Interviewer: The target is RNA polymerase sigma-70 factor, ECF subfamily, from Streptomycetaceae.

Target sequence: MNHGLRMQRSRPVGDAGSPAACTVPGRATAHVDDLLVQIAHGSRDALGELYDLLAPLLLELLRSRLPVGADARSALVDGFSRVWRQAPSYEPGPHGLDWVIDRVTGEVTEPER

Starting binder: MSEERFRRFSRRLARAFRRALGDDASPEDVERALEIFREYPEVAESFSPAALEGLARLVSKGHPGILRELVEAIHRRRQ

Predicted complex (target, then binder):
């Protein structure tokens, strides 16, 4: 009676019905969590992709939070440097964007002692 | 909660989409963004015109739902 259940979905065969090459363009909508995992494993390409996705917006957020005359571009670079160094400590989950924002904007409002 | 201020914001947001994306600007994407910003009006006020243009590009390129993730993350940080 339960035999059909066991064999029902034992394996979707490695069918190219979802061709990896053609469906890879989903990278234009890259998920920040996936990028962070790749960054944690040393991918400089993933760091560059994360920067390209978020830097224009994060730069404007930094400008709105920093004192007049502060160097927001340096703060942005410093923030992504922190992302690079701390990504191995990132606990994978659905809040990667929040984690990145915290690393980039959180430190600039409270300079290191 | 001012309806007048939100109508001004909605015009600024629509303009930012058109400046950033030109003919690719989508009225439907602007409306979806406005629904999210109605839930978080204080976050809406934190965006400069340049940041709204960056947000338009993010919405155009990003994963569906990325705007809600961003807005909620900003809201949590303002707590």

Designer: Every structure and every effect on binding here is a model's prediction, not a measurement.

Interviewer: The first trial is p.Phe47Met, in a binder loop. What happens?

Designer: The variant is predicted to bind worse. Phe47 rests against the target's Leu57, and with methionine the model cannot place the binder reliably. In this starting sequence, the rigid ring may offer support that a flexible chain does not.

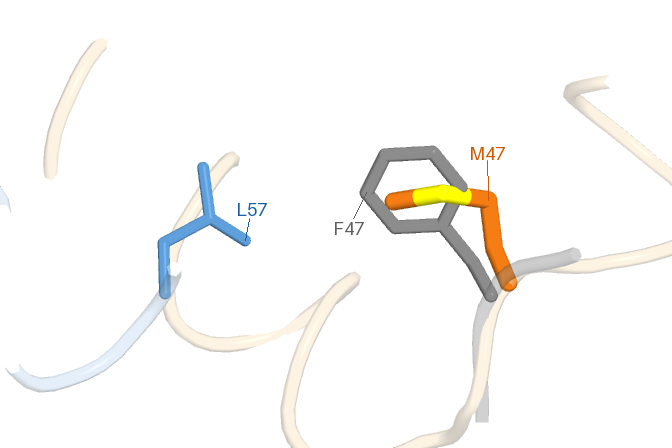
Replacement p.Phe47Met beside target Leu57, with the old side chain gray, the new one orange and the target's residues blue. The close-ups each come from a single predicted structure, whose polar contacts are dashed; a bond that most other predictions lack is treated as absent in the text.

Interviewer: What about p.Leu70Gln, in the binder's helix 5?

Designer: It ranks lower, so the starting design remains the incumbent. Leu70 nestles against target Leu57 and Leu97, whereas glutamine leaves the docking uncertain. A polar amide probably makes a poor partner for those oily side chains.

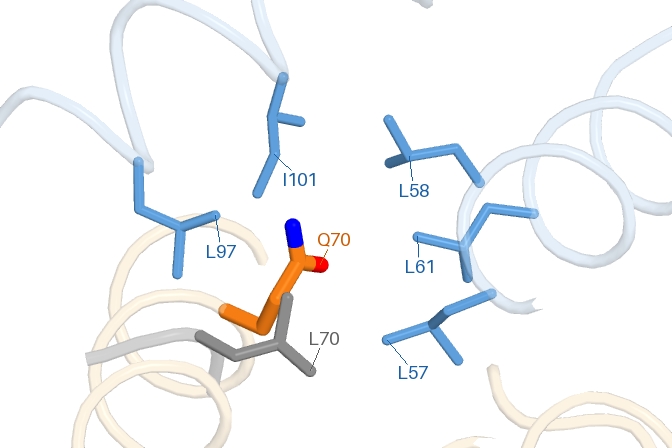
Replacement p.Leu70Gln among target Leu57, Leu58, Leu61, Leu97 and Ile101.

Interviewer: And next door, p.Glu69His?

Designer: That is far more likely to bind, by the model, and becomes the incumbent. Glu69 only grazes target Leu97, but histidine lies against Leu97 and Asp98 and hydrogen-bonds to the latter. Trading a negative charge near an aspartate for a hydrogen-bonding ring plausibly explains the gain. The binder also shifts: its Ile66 meets target Thr29 and Val32, and its Leu70 picks up target Ile101, which its Arg77 releases.

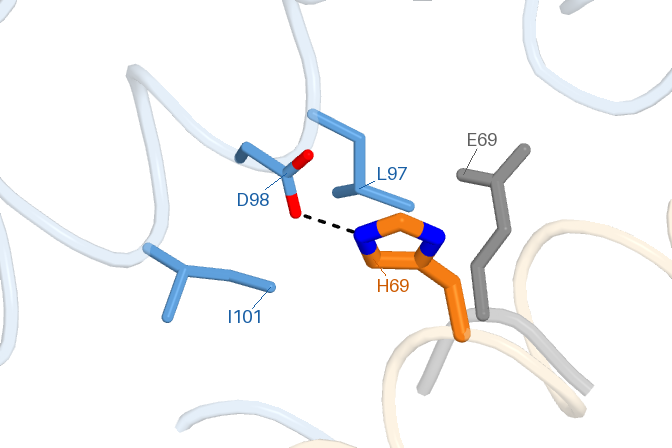
Replacement p.Glu69His with target Leu97, Asp98 and Ile101.

Interviewer: How does p.Ala51Lys, in helix 4, fare?

Designer: It underperforms the incumbent in silico. Ala51 sits against target Glu60. Lysine keeps that contact and reaches target Leu59, while binder Leu67 meets target Leu57. However, the new positive charge lands near the target's Arg63, and repulsion may outweigh the extra packing.

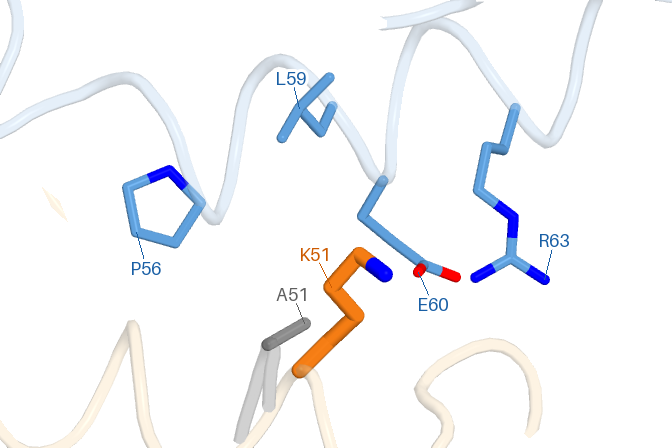
Replacement p.Ala51Lys near target Pro56, Leu59, Glu60 and Arg63.

Interviewer: What does p.Arg78His do, near the binder's C terminus?

Designer: It ranks far lower. Arginine and histidine alike merely brush target Ser64, so the contacts do not explain the drop.

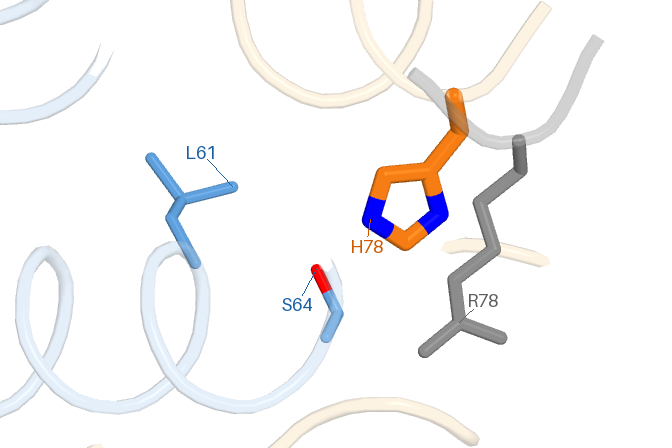
Replacement p.Arg78His beside target Leu61 and Ser64.

Interviewer: And p.His63Asp, in the loop before helix 5?

Designer: Binding is predicted to be much worse. The binder's His63 leans on the target's His31, and with aspartate no dependable complex emerges. A short, charged side chain presumably cannot stand in for the ring.

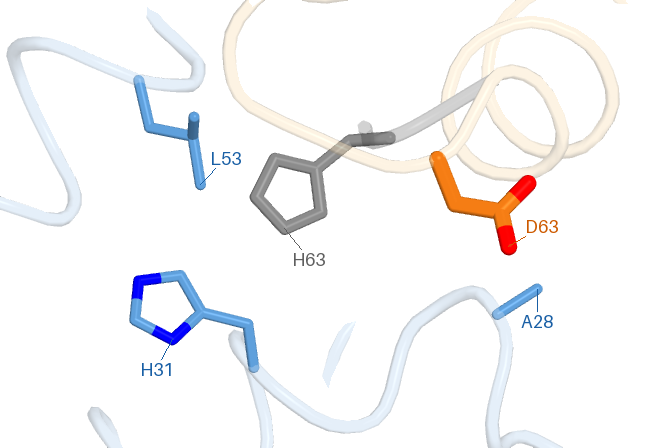
Replacement p.His63Asp with target Ala28, His31 and Leu53.

Interviewer: Back in helix 5, what comes of p.Ile66Val?

Designer: By the model, it is less likely to bind. Ile66 touches target Thr29, Val32 and Leu97, while valine retains only Thr29. Being one carbon smaller, it seems unable to span the patch.

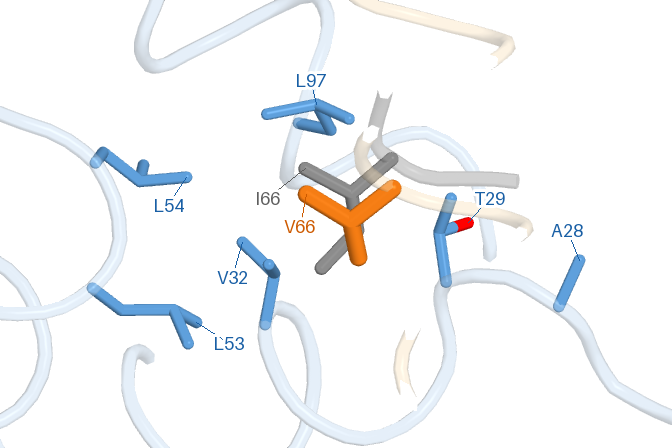
Replacement p.Ile66Val facing target Thr29, Val32 and Leu97.

Interviewer: What about p.Ile66Glu?

Designer: This one ranks far below the incumbent. Isoleucine's packing gives way to a complex the model is unsure of. Burying a carboxylate beside the target's Val32 and Leu97 would probably be costly, as neither can make up for the water it would shed.

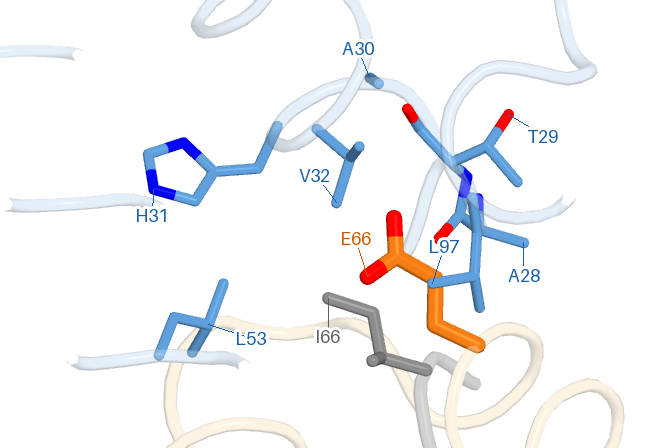
Replacement p.Ile66Glu near target Thr29, His31, Val32 and Leu97.

Interviewer: And p.Ile66Leu?

Designer: It is predicted to bind worse. Leucine keeps target Val32 and Leu97 and forms a hydrogen bond from its backbone to that of target Ala28, but loses Thr29. Binder His69 also loses its hydrogen bond to target Asp98, and binder Leu70 parts from target Ile101. Different branching, even at equal size, appears to unsettle the neighbours.

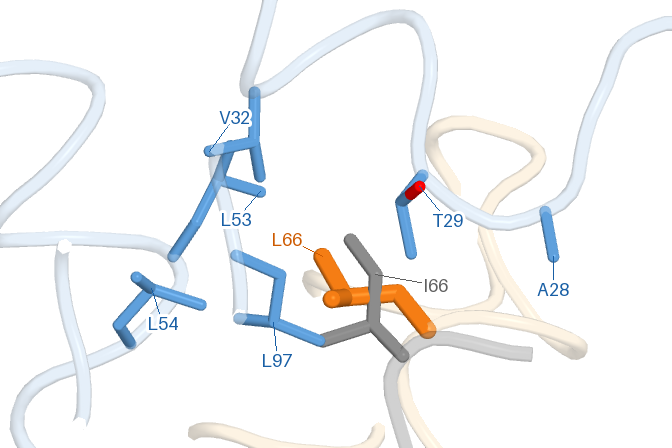
Replacement p.Ile66Leu with target Ala28, Thr29, Val32 and Leu97.

Interviewer: How does p.Ile66Met compare?

Designer: It underperforms badly in silico, so Ile66 stays. The model finds no convincing way to seat this variant on the target. Taken together, the replacements here suggest that being hydrophobic is not enough, and that the patch suits isoleucine's particular shape.

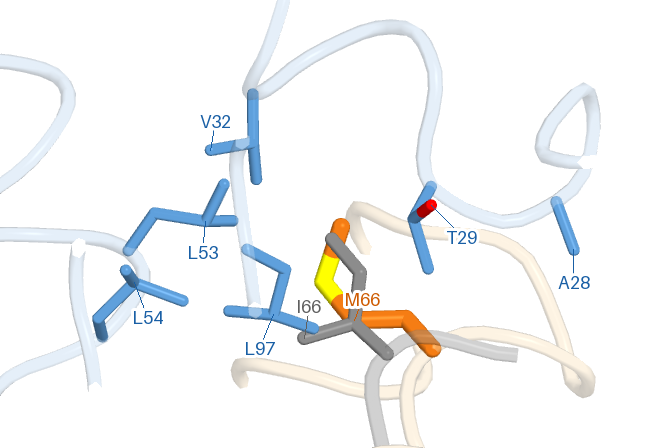
Replacement p.Ile66Met among target Thr29, Val32, Leu53 and Leu97.

Interviewer: What does p.Phe47Met do on the incumbent, which carries His69?

Designer: Here it ranks higher and is carried forward. Methionine keeps phenylalanine's contact with target Leu57 and also reaches target Glu60, although binder Leu55 eases away from Leu57. The same replacement ranks lower in the starting design, so the shifted arrangement that comes with His69 may be what lets a flexible chain fit.

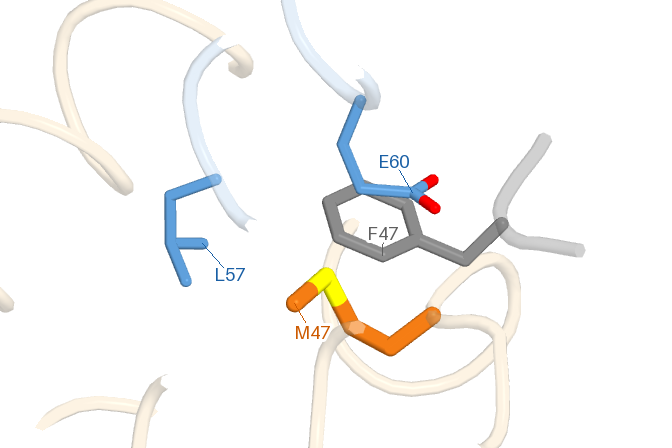
Replacement p.Phe47Met beside target Leu57 and Glu60.

Interviewer: What happens with p.Lys61Leu, in helix 4?

Designer: The model makes it much less likely to bind. Lys61 has only glancing contact with target Leu53, yet the leucine variant has no trustworthy docked position. So faint a contact does not account for the result.

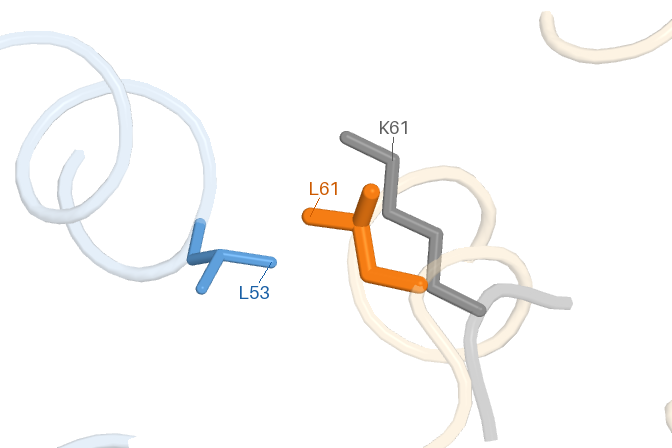
Replacement p.Lys61Leu near target Leu53.

Interviewer: And p.Leu55Phe, in the same helix?

Designer: It is predicted to bind far worse. Leu55 hardly reaches target Leu57, whereas phenylalanine presses against it. Binder Met47 loses its own contact with Leu57, and binder His69 gains one with target Thr29. Despite the added contacts, the bulky ring may crowd this part of the interface.

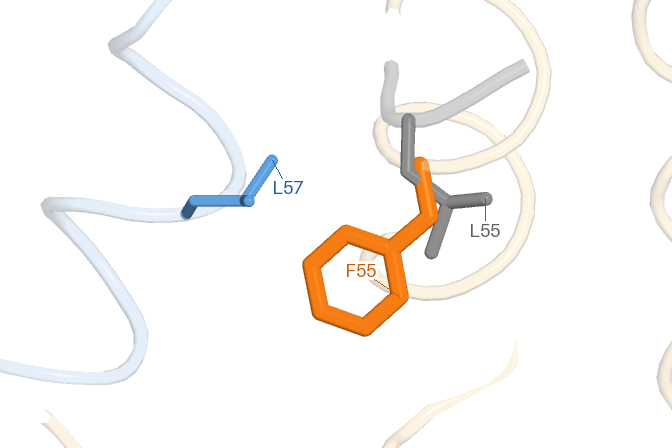
Replacement p.Leu55Phe beside target Leu57.

Interviewer: One helical turn along, how does p.Leu58Tyr do?

Designer: It ranks much lower. The binder's Leu58 fits against the target's Leu53, and with tyrosine the binder's placement becomes doubtful. The larger ring and its polar hydroxyl may not suit a hydrophobic spot that accommodates leucine.

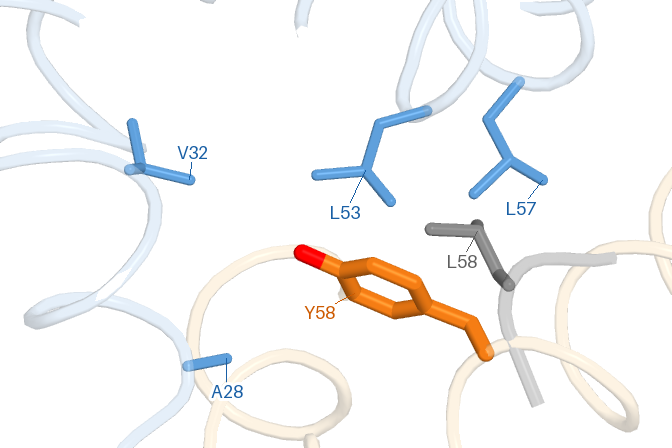
Replacement p.Leu58Tyr with target Ala28, Val32, Leu53 and Leu57.

Interviewer: What about p.Leu55Ala?

Designer: It outperforms the incumbent in silico and takes its place. Alanine, like leucine, only skims target Leu57. Farther off, binder Arg77 gains a salt bridge to target Glu107, so less bulk may let the binder settle differently. Binder Met47 loses Leu57 here as it does with Phe55, meaning that loss alone cannot explain phenylalanine's result.

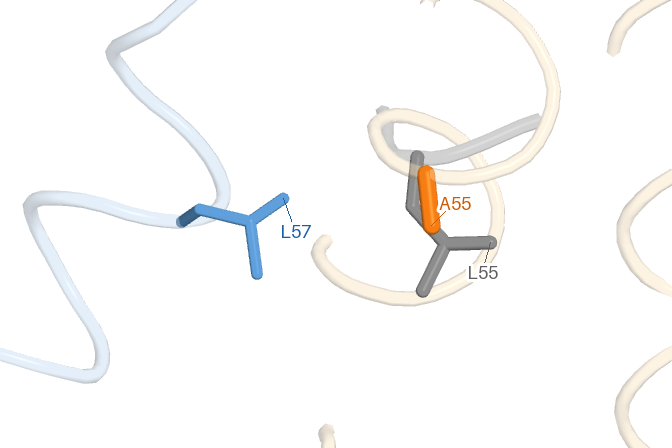
Replacement p.Leu55Ala next to target Leu57.

Interviewer: And p.Arg57Ile, also in helix 4?

Designer: It ranks about the same, and the incumbent stays. The binder's Arg57 is only just in touch with target Pro56, and isoleucine makes no consistent contact. This position seems to contribute little to the interface.

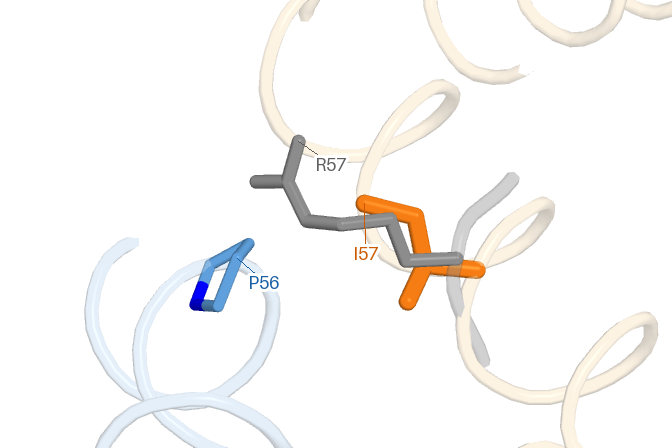
Replacement p.Arg57Ile near target Pro56.

Interviewer: How does p.Ala55Trp turn out?

Designer: It is far less likely to bind, by the model. Alanine sits lightly by target Leu57, while tryptophan yields no reliable arrangement of the two proteins. That fits the idea of limited room, since alanine ranks above leucine and both aromatic replacements fare poorly.

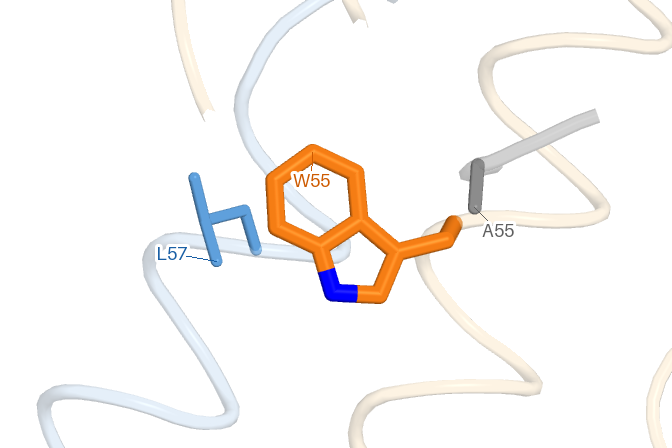
Replacement p.Ala55Trp facing target Leu57.

Interviewer: Which design ranks highest overall?

Designer: The one carrying p.Glu69His, p.Phe47Met and p.Leu55Ala. It is predicted to bind far better than the start, and its interface is modelled with confidence.

Its sequence is: MSEERFRRFSRRLARAFRRALGDDASPEDVERALEIFREYPEVAESMSPAALEGAARLVSKGHPGILRHLVEAIHRRRQ

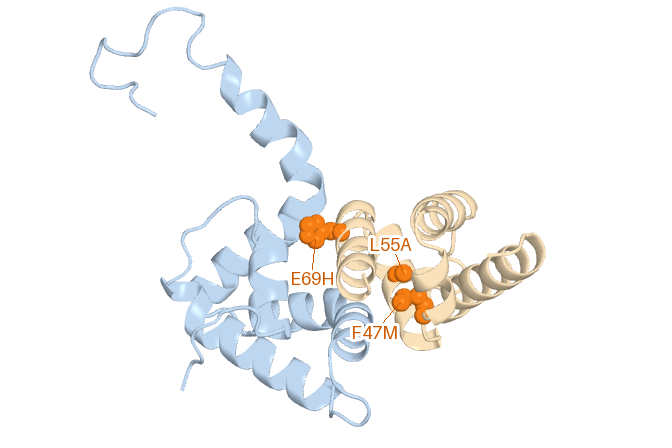
The whole final complex, with the target pale blue, the binder pale orange and the side chains that differ from the start as orange spheres.

Interviewer: So what does this target want from a binder?

Designer: The predictions favor a closely fitted hydrophobic face. On the binder's helix 5, Ile66 meets target Thr29 and Val32, and it outranks every alternative tried. Binder Leu70 covers target Leu57, Leu58 and Ile101, flanked by binder Leu67 on target Leu57 and binder Ile74 on target Leu61. From helix 4, the binder's Leu58 adds a contact with target Leu53.

Around that core, they favor histidines at binder positions 69 and 63, the former hydrogen-bonding to target Asp98 and the latter resting on target His31. Binder Met47 and Ala51 lie against target Glu60, which hydrogen-bonds with binder Ser48, though methionine is preferred only once His69 is present. Binder Arg77 pairs with target Glu107, despite lying near target Arg65. Binder positions 51 and 55 do best small.

The predictions argue against polar or charged side chains at binder positions 66 and 70, aromatic bulk at 55 and 58, aspartate at 63, and a positive charge near the target's Arg63. They also favor keeping the binder's Lys61 and Arg78, even though both scarcely meet the target.